# A nanobody against an RNase H type-1 domain

A surface built from β-strands and the ends of helices poses a double problem: a binder must cover nonpolar side chains while giving hydrogen-bond partners to the backbone groups it buries. A nanobody faced such a site on an RNase H type-1 domain-containing protein.

Target sequence: MIKVYIDASTKGNPGPSGGGILIIHENKQEQLTVPLSDGSNHQAEFEVFLKTLEILKEKGWVNETILCYSDSKVLVSTIDKNHTNNESFSSLLYEIQQLLAQFHLLILQWIPESKNKGADNLARQALQKQLNP

Starting nanobody: EVQLVESGGGLVQAGGSLRLSCAASGFTSERKVFTWYRQAPGKEREWVAAILSPDRTKYADSVKGRFTISRDNSKNTVYLQMNSLKPEDTAVYYCNVLSIDPDGVVDRYWGQGTQVTVSS

A model of the two together, with the target as the first chain:
Amino acid sequence: MIKVYIDASTKGNPGPSGGGILIIHENKQEQLTVPLSDGSNHQAEFEVFLKTLEILKEKGWVNETILCYSDSKVLVSTIDKNHTNNESFSSLLYEIQQLLAQFHLLILQWIPESKNKGADNLARQALQKQLNP
Amino acid sequence: EVQLVESGGGLVQAGGSLRLSCAASGFTSERKVFTWYRQAPGKEREWVAAILSPDRTKYADSVKGRFTISRDNSKNTVYLQMNSLKPEDTAVYYCNVLSIDPDGVVDRYWGQGTQVTVSS
């Protein structure tokens, strides 16, 4: 089983964004910062999830059981319902759906912010890189 | 006590159908992810199907189009409708639950299994 924690950090709403990804596999941690597009807080959460799926696929882990944690209720509920009426998410959701179809068992689970501090710290580091290139 | 009870297995001729049930009890978590696995004699246990949400189901390529996973939340029960059965579907079928608490702590539980035998 692979555990992944994701978070996004945005300056303003909308504004510059950075993503944090913490991967736990076989008791090893991998800490990643990723650049995100400028956008709303919610768009940033969708984009970091999309980039997470791309990274997990590149690692060759599509046949693994993956538990991906997010503190975004909007992201988690949208993925669980597999649909959005919000046009600002529809393109990101479509790309996410295409990647998710390639995974055997990837579960996106909501957790409180207090349980997601590692990914939050990485997201803030990623945002600082965006602000100070 | 957490219990998973599979039922609905049996002997069926090739081309026939069976419906497996997995009744879950004793869980206190709000989220359960149900998965069916199967194990044929001399083989490793293999993933068959999962229901991640009411609108998200997944299937192994070998059963896609023939098997349908579904869930009745009011009964805390998951079903596997198996149509167009083949001799290679012969296995012990296991219900699996990932139980995820509000803090994201995950536990895995297995049922006892139910035998499915498909004769040619």

Structures and outcomes were computed, not measured, and each shift in binding reflects how a structure prediction model rated that variant's interface. Residues are numbered sequentially along each chain, without an antibody scheme.

In the starting model, the nanobody's CDR2 loop lay against target Ile79 to Asn82 and Leu100 to Ile107. CDR1 met target Asp80 and the strand from Ile107 to Gln109, while CDR3 reached target Met1, Leu67, Tyr69, Gln109 and Lys115. Each variant was made from the best design so far, the working design, and compared with it.

## 1. S53T/D55H

In CDR2, Ser53 lay against target Asp80 and hydrogen-bonded to its backbone, while Asp55 rested on target Lys81. With both changed, predicted affinity was higher, and the variant became the working design.

Thr53 and His55 kept the same partners, so the contacts did not explain the gain. Removing a negative charge near target Asp80 may have helped, but neither change was tested alone.

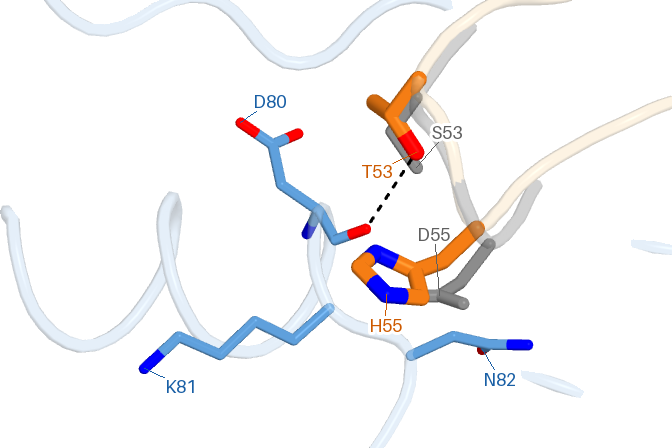
S53T/D55H beside target Asp80, Lys81 and Asn82, with old side chains gray, new ones orange and target residues blue. These views use one predicted model apiece and draw its polar contacts as dashes; the discussion ignores those that don't recur across predictions.

## 2. K58N

Lys58 of CDR2 had hydrogen-bonded to the backbone of target Leu100, Ala101 and Phe103. Asparagine outperformed it in silico and was kept.

Asn58 held only the Phe103 bond. Elsewhere, the binder's His55 backbone bonded to target Asn82, Arg56 met target Leu100 and Ile100 met target Ile107, while Asp103 stopped packing against target Lys115. A neutral amide may be cheaper to bury here than a charged amine.

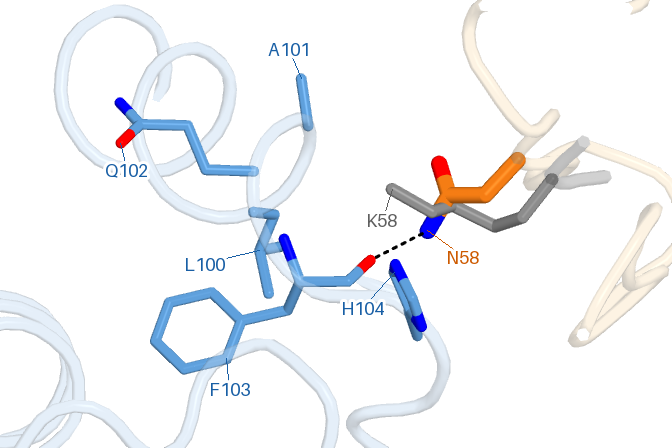
K58N beside target Leu100 through His104.

## 3. V33M

Val33 of CDR1 sat on target Ile107. Methionine was predicted to be harmful, so valine stayed.

Met33 reached target Leu105 as well as Ile107, but the binder's Leu52 lost both, amid other shifts. The longer side chain probably displaced a neighbor that already covered this patch.

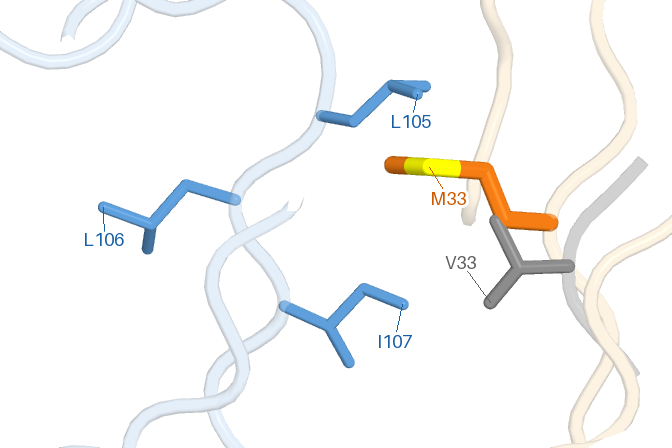
V33M beside target Leu105, Leu106 and Ile107.

## 4. L98I/V106P

In CDR3, Leu98 only grazed target Met1, Thr65, Leu105 and Ile107, while Val106 lay on target Met1 and Leu67. The pair of changes gave higher predicted affinity and was carried forward.

Ile98 settled against target Met1 and Ile107, and Pro106 added target Lys3 to valine's partners, although binder Ile100 left target Ile107. β-Branching at 98 may have improved the fit, and proline may have stiffened the loop; their shares could not be separated.

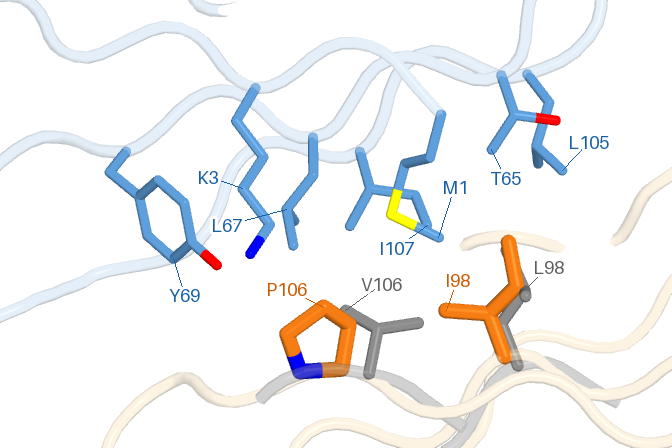
L98I/V106P among target Met1, Lys3, Leu67 and Ile107.

## 5. L52D/T53G

Leu52 of CDR2 covered target Leu105 and Ile107, and Thr53 bonded to the backbone of target Asp80. This variant underperformed severely in silico and was dropped.

The nanobody bound in a different orientation, with Asp52 hydrogen-bonded to target His104 and Gly53 lacking a stable partner. A carboxylate facing a nonpolar patch, the loss of threonine's anchoring side chain, or both could have been responsible.

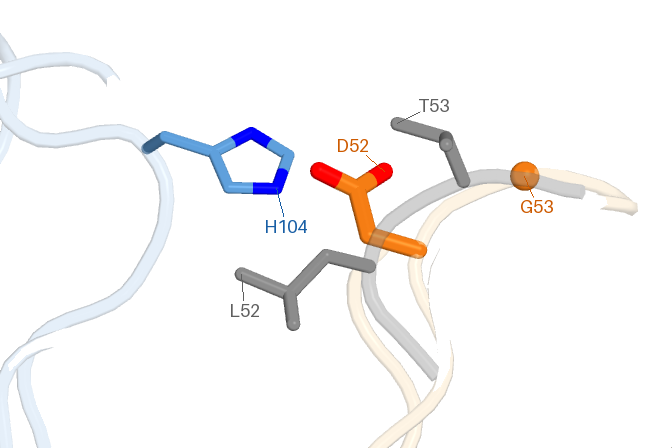
L52D/T53G near target His104, with the old binder laid onto the new pose.

## 6. R56W/I100L

Arg56 of CDR2 lay along target Ile79 and Asn82 and bonded to the backbone of target Leu106. Ile100 of CDR3 touched target Gln109. Predicted affinity was much lower after the changes, and neither was kept.

Leu100 of the binder still met target Gln109, but Trp56 merely brushed the target's own Leu100. Binder Leu52 and Ile98 lost some packing, and a salt bridge from Asp103 to target Lys115 disappeared. A rigid indole probably could not replace arginine's slender reach, though the change at 100 may also have contributed.

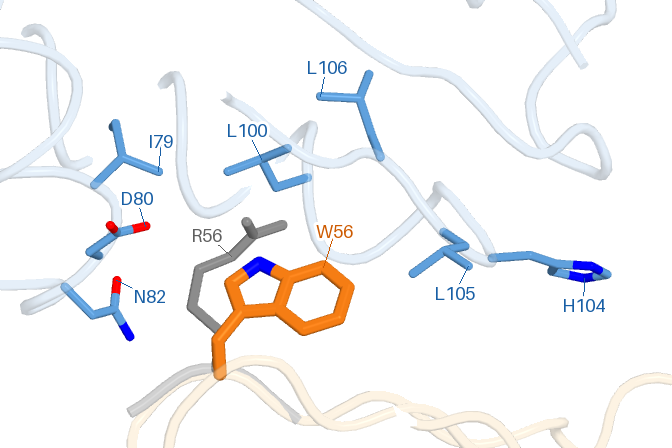
R56W among target Ile79, Asn82, Leu100 and Leu106.

## 7. R31K

Arg31 of CDR1 hydrogen-bonded to target Gln109 and the backbone of target Leu108. Lysine was predicted to be harmless but no better, so arginine remained.

Lys31 made the same bonds, suggesting that either long, cationic donor could serve.

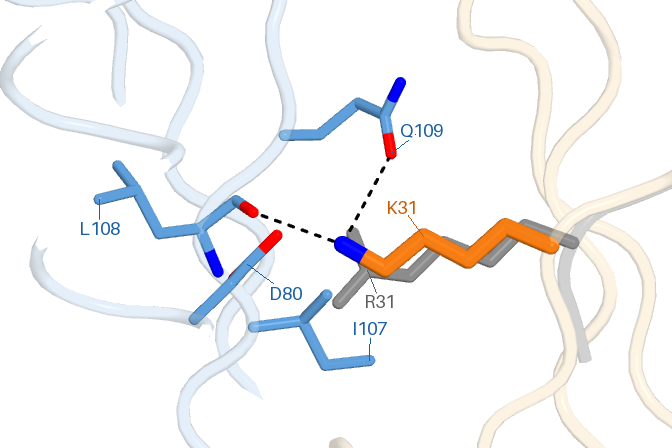
R31K beside target Asp80, Leu108 and Gln109.

## 8. H55Y/D103S

Binder His55 rested on target Lys81 and bonded through its backbone to target Asn82, while Asp103 formed a salt bridge with target Lys115. Predicted affinity was about the same, and the working design stood.

Tyr55 reproduced histidine's contacts, and Ser103 made a backbone hydrogen bond to target Lys115. The salt bridge may have been worth little, as is common for ion pairs near solvent.

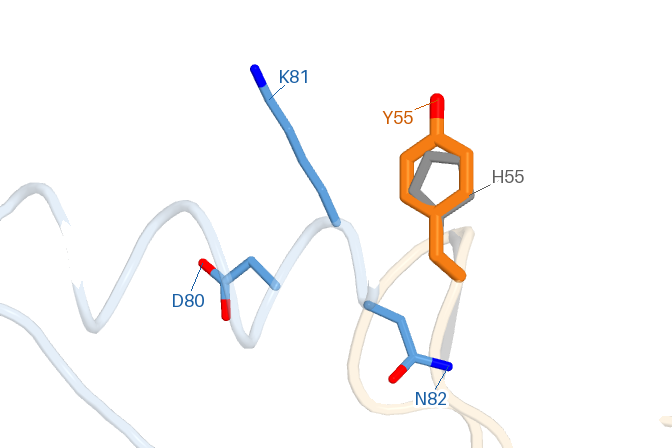
H55Y beside target Asp80, Lys81 and Asn82.

## 9. R108Q

Arg108 of CDR3 donated a hydrogen bond to target Thr65. Glutamine performed about equally in silico and was not adopted.

Gln108 found no lasting partner, which implied that the bond to target Thr65 was dispensable.

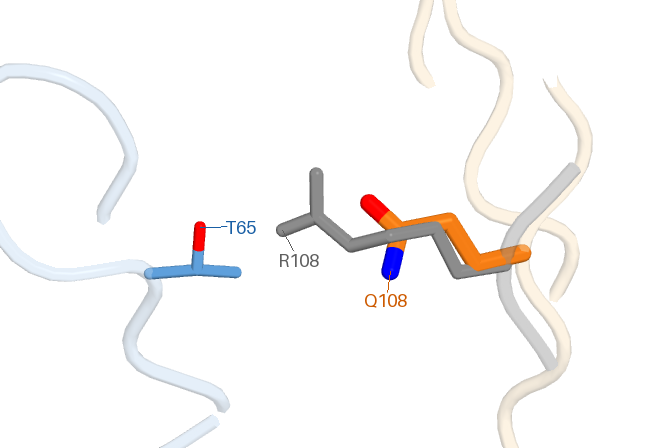
R108Q near target Thr65.

## 10. T53S/I98V

Binder Thr53 engaged target Asp80, and Ile98 touched target Met1 and Ile107. Trimming a methyl group from each was predicted to be harmless, and the working design was retained.

Both smaller residues kept those contacts. Binder Trp47 gained a bond to the backbone of target His104, and Asn58 reached target Ala101. The hydroxyl at 53 and the β-branch at 98 probably mattered more than size. The tolerated return to serine also hinted that D55H underlay the first variant's gain.

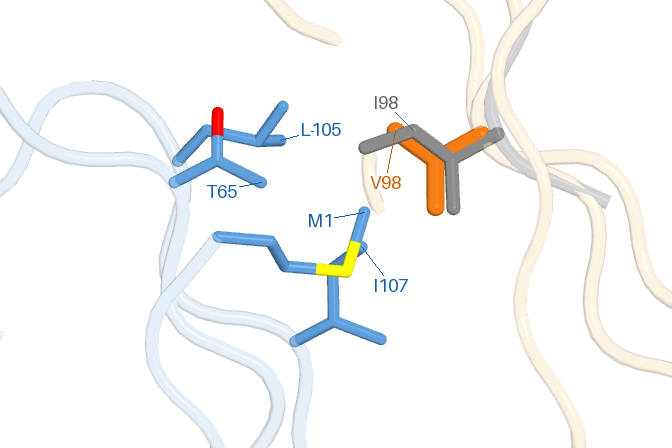
I98V among target Met1, Thr65, Leu105 and Ile107.

## 11. N58F/P106V

Binder Asn58 bonded to the backbone of target Phe103, and Pro106 lay against target Met1, Lys3 and Leu67. The variant had far lower predicted affinity and was set aside.

Phe58 only skimmed the target, and Val106 lacked the contact with target Lys3. Binder Arg56 and Ile98 also lost some packing. Phenylalanine's side chain cannot donate a hydrogen bond to a carbonyl, a likely cost, but the removal of proline may have added to it.

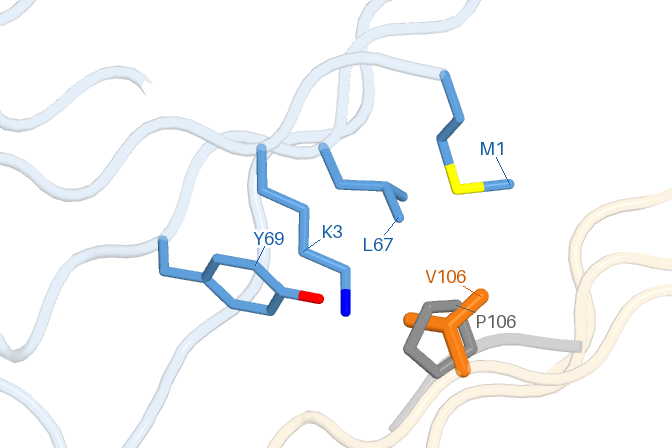
P106V beside target Met1, Lys3, Leu67 and Tyr69.

## 12. N58Q

Binder Asn58, the partner of the target's Phe103 backbone, was lengthened by one methylene group. Predicted affinity hardly moved, and asparagine stayed.

Gln58 bonded to the backbone of target Leu100 as well as Phe103. As with lysine, extra bonds brought no advantage, consistent with a preference for a neutral donor of either length.

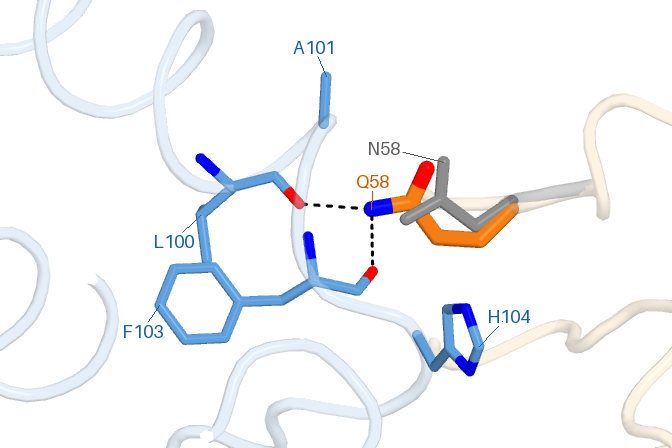
N58Q beside target Leu100, Ala101, Phe103 and His104.

## 13. P106R

Pro106 of CDR3 nestled among target Met1, Lys3 and Leu67. Arginine was predicted to be very harmful and was rejected.

The nanobody took up another pose, in which Arg106 bonded to target Asn82 and Gln97 and lay on target Leu100 and Ala101. A long cation probably fitted poorly on the original, largely nonpolar patch beside a lysine.

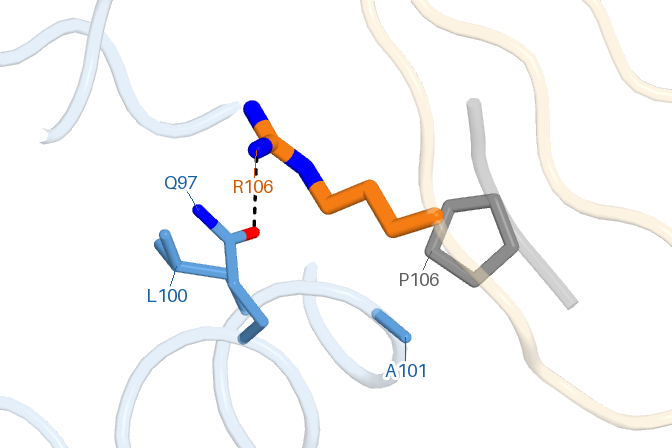
P106R near target Gln97, Leu100 and Ala101, with the old binder laid onto the new pose.

## 14. R31W/G104Y

Binder Arg31 bonded to target Leu108 and Gln109, and the backbone of Gly104 bonded to target Tyr69. With aromatic residues at both positions, the variant greatly underperformed in silico and was discarded.

Trp31 scarcely reached target Gln109, Tyr104 had no consistent contact, and Ile98 came away from target Ile107. Either the missing flexible donor or added bulk in the CDR3 loop could have accounted for the loss.

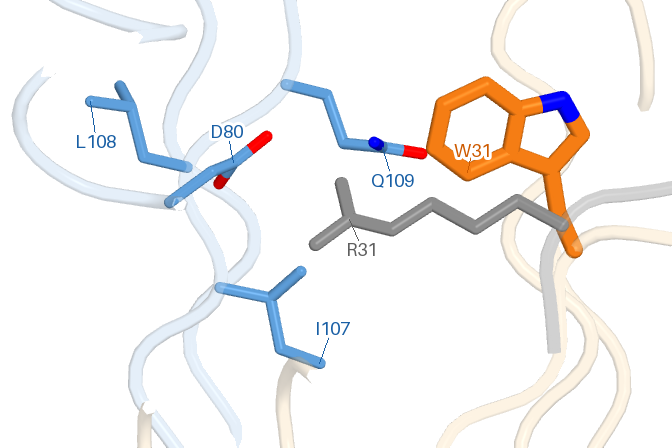
R31W beside target Asp80, Ile107, Leu108 and Gln109.

## 15. L52N/R108N

Binder Leu52 covered target Leu105 and Ile107, and Arg108 bonded to target Thr65. The changes were predicted to be harmless overall and were not carried forward.

Asn52 bonded to the backbone of target Leu106, while Asn108 had no steady partner. Binder Val33 and Ile100 picked up target Leu105 and Ile107, respectively, although Arg31 lost target Gln109. The new bond and the neighbors' packing may have compensated for leucine, so position 52 did not have to be nonpolar.

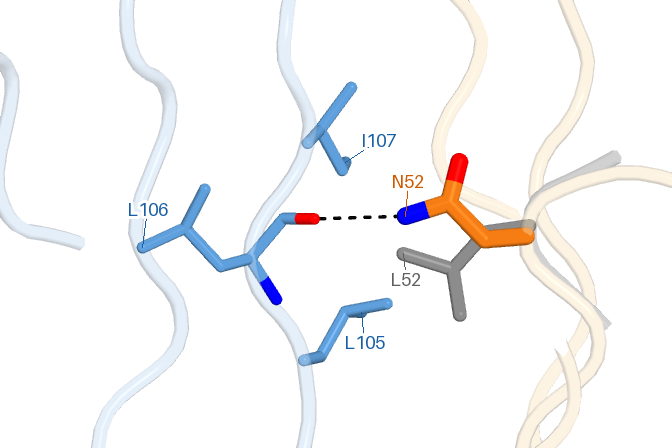
L52N beside target Leu105, Leu106 and Ile107.

## What the target wanted

The best design was variant 4, which carried S53T/D55H/K58N/L98I/V106P. Its predicted affinity was far higher than that of the start, and its interface was modelled with confidence.

Final nanobody: EVQLVESGGGLVQAGGSLRLSCAASGFTSERKVFTWYRQAPGKEREWVAAILTPHRTNYADSVKGRFTISRDNSKNTVYLQMNSLKPEDTAVYYCNVISIDPDGVPDRYWGQGTQVTVSS

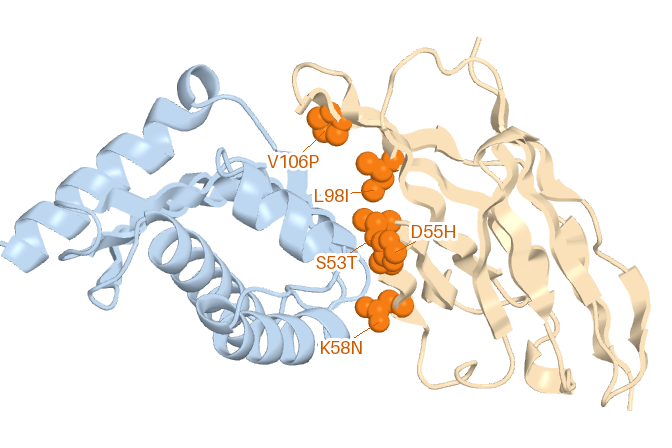
The final complex, with the target pale blue, the binder pale orange and side chains that differ from the start as orange spheres.

The predictions favored hydrogen-bond donors facing the target's backbone: arginine or lysine at binder position 31, serine or threonine at 53, arginine at 56 and a neutral amide at 58. Histidine or tyrosine suited position 55, against target Lys81.

Over the target's strands, they favored compact nonpolar binder residues: valine at 33, isoleucine or valine at 98 and proline at 106. Position 52 accepted leucine or asparagine, and the charges at 103 and 108 appeared optional.

The clearest things to avoid were methionine at 33 and arginine at 106, each tested alone. Aromatic residues at 31, 56, 58 or 104, and aspartate at 52 with glycine at 53, were also disfavored, though only on the evidence of paired changes.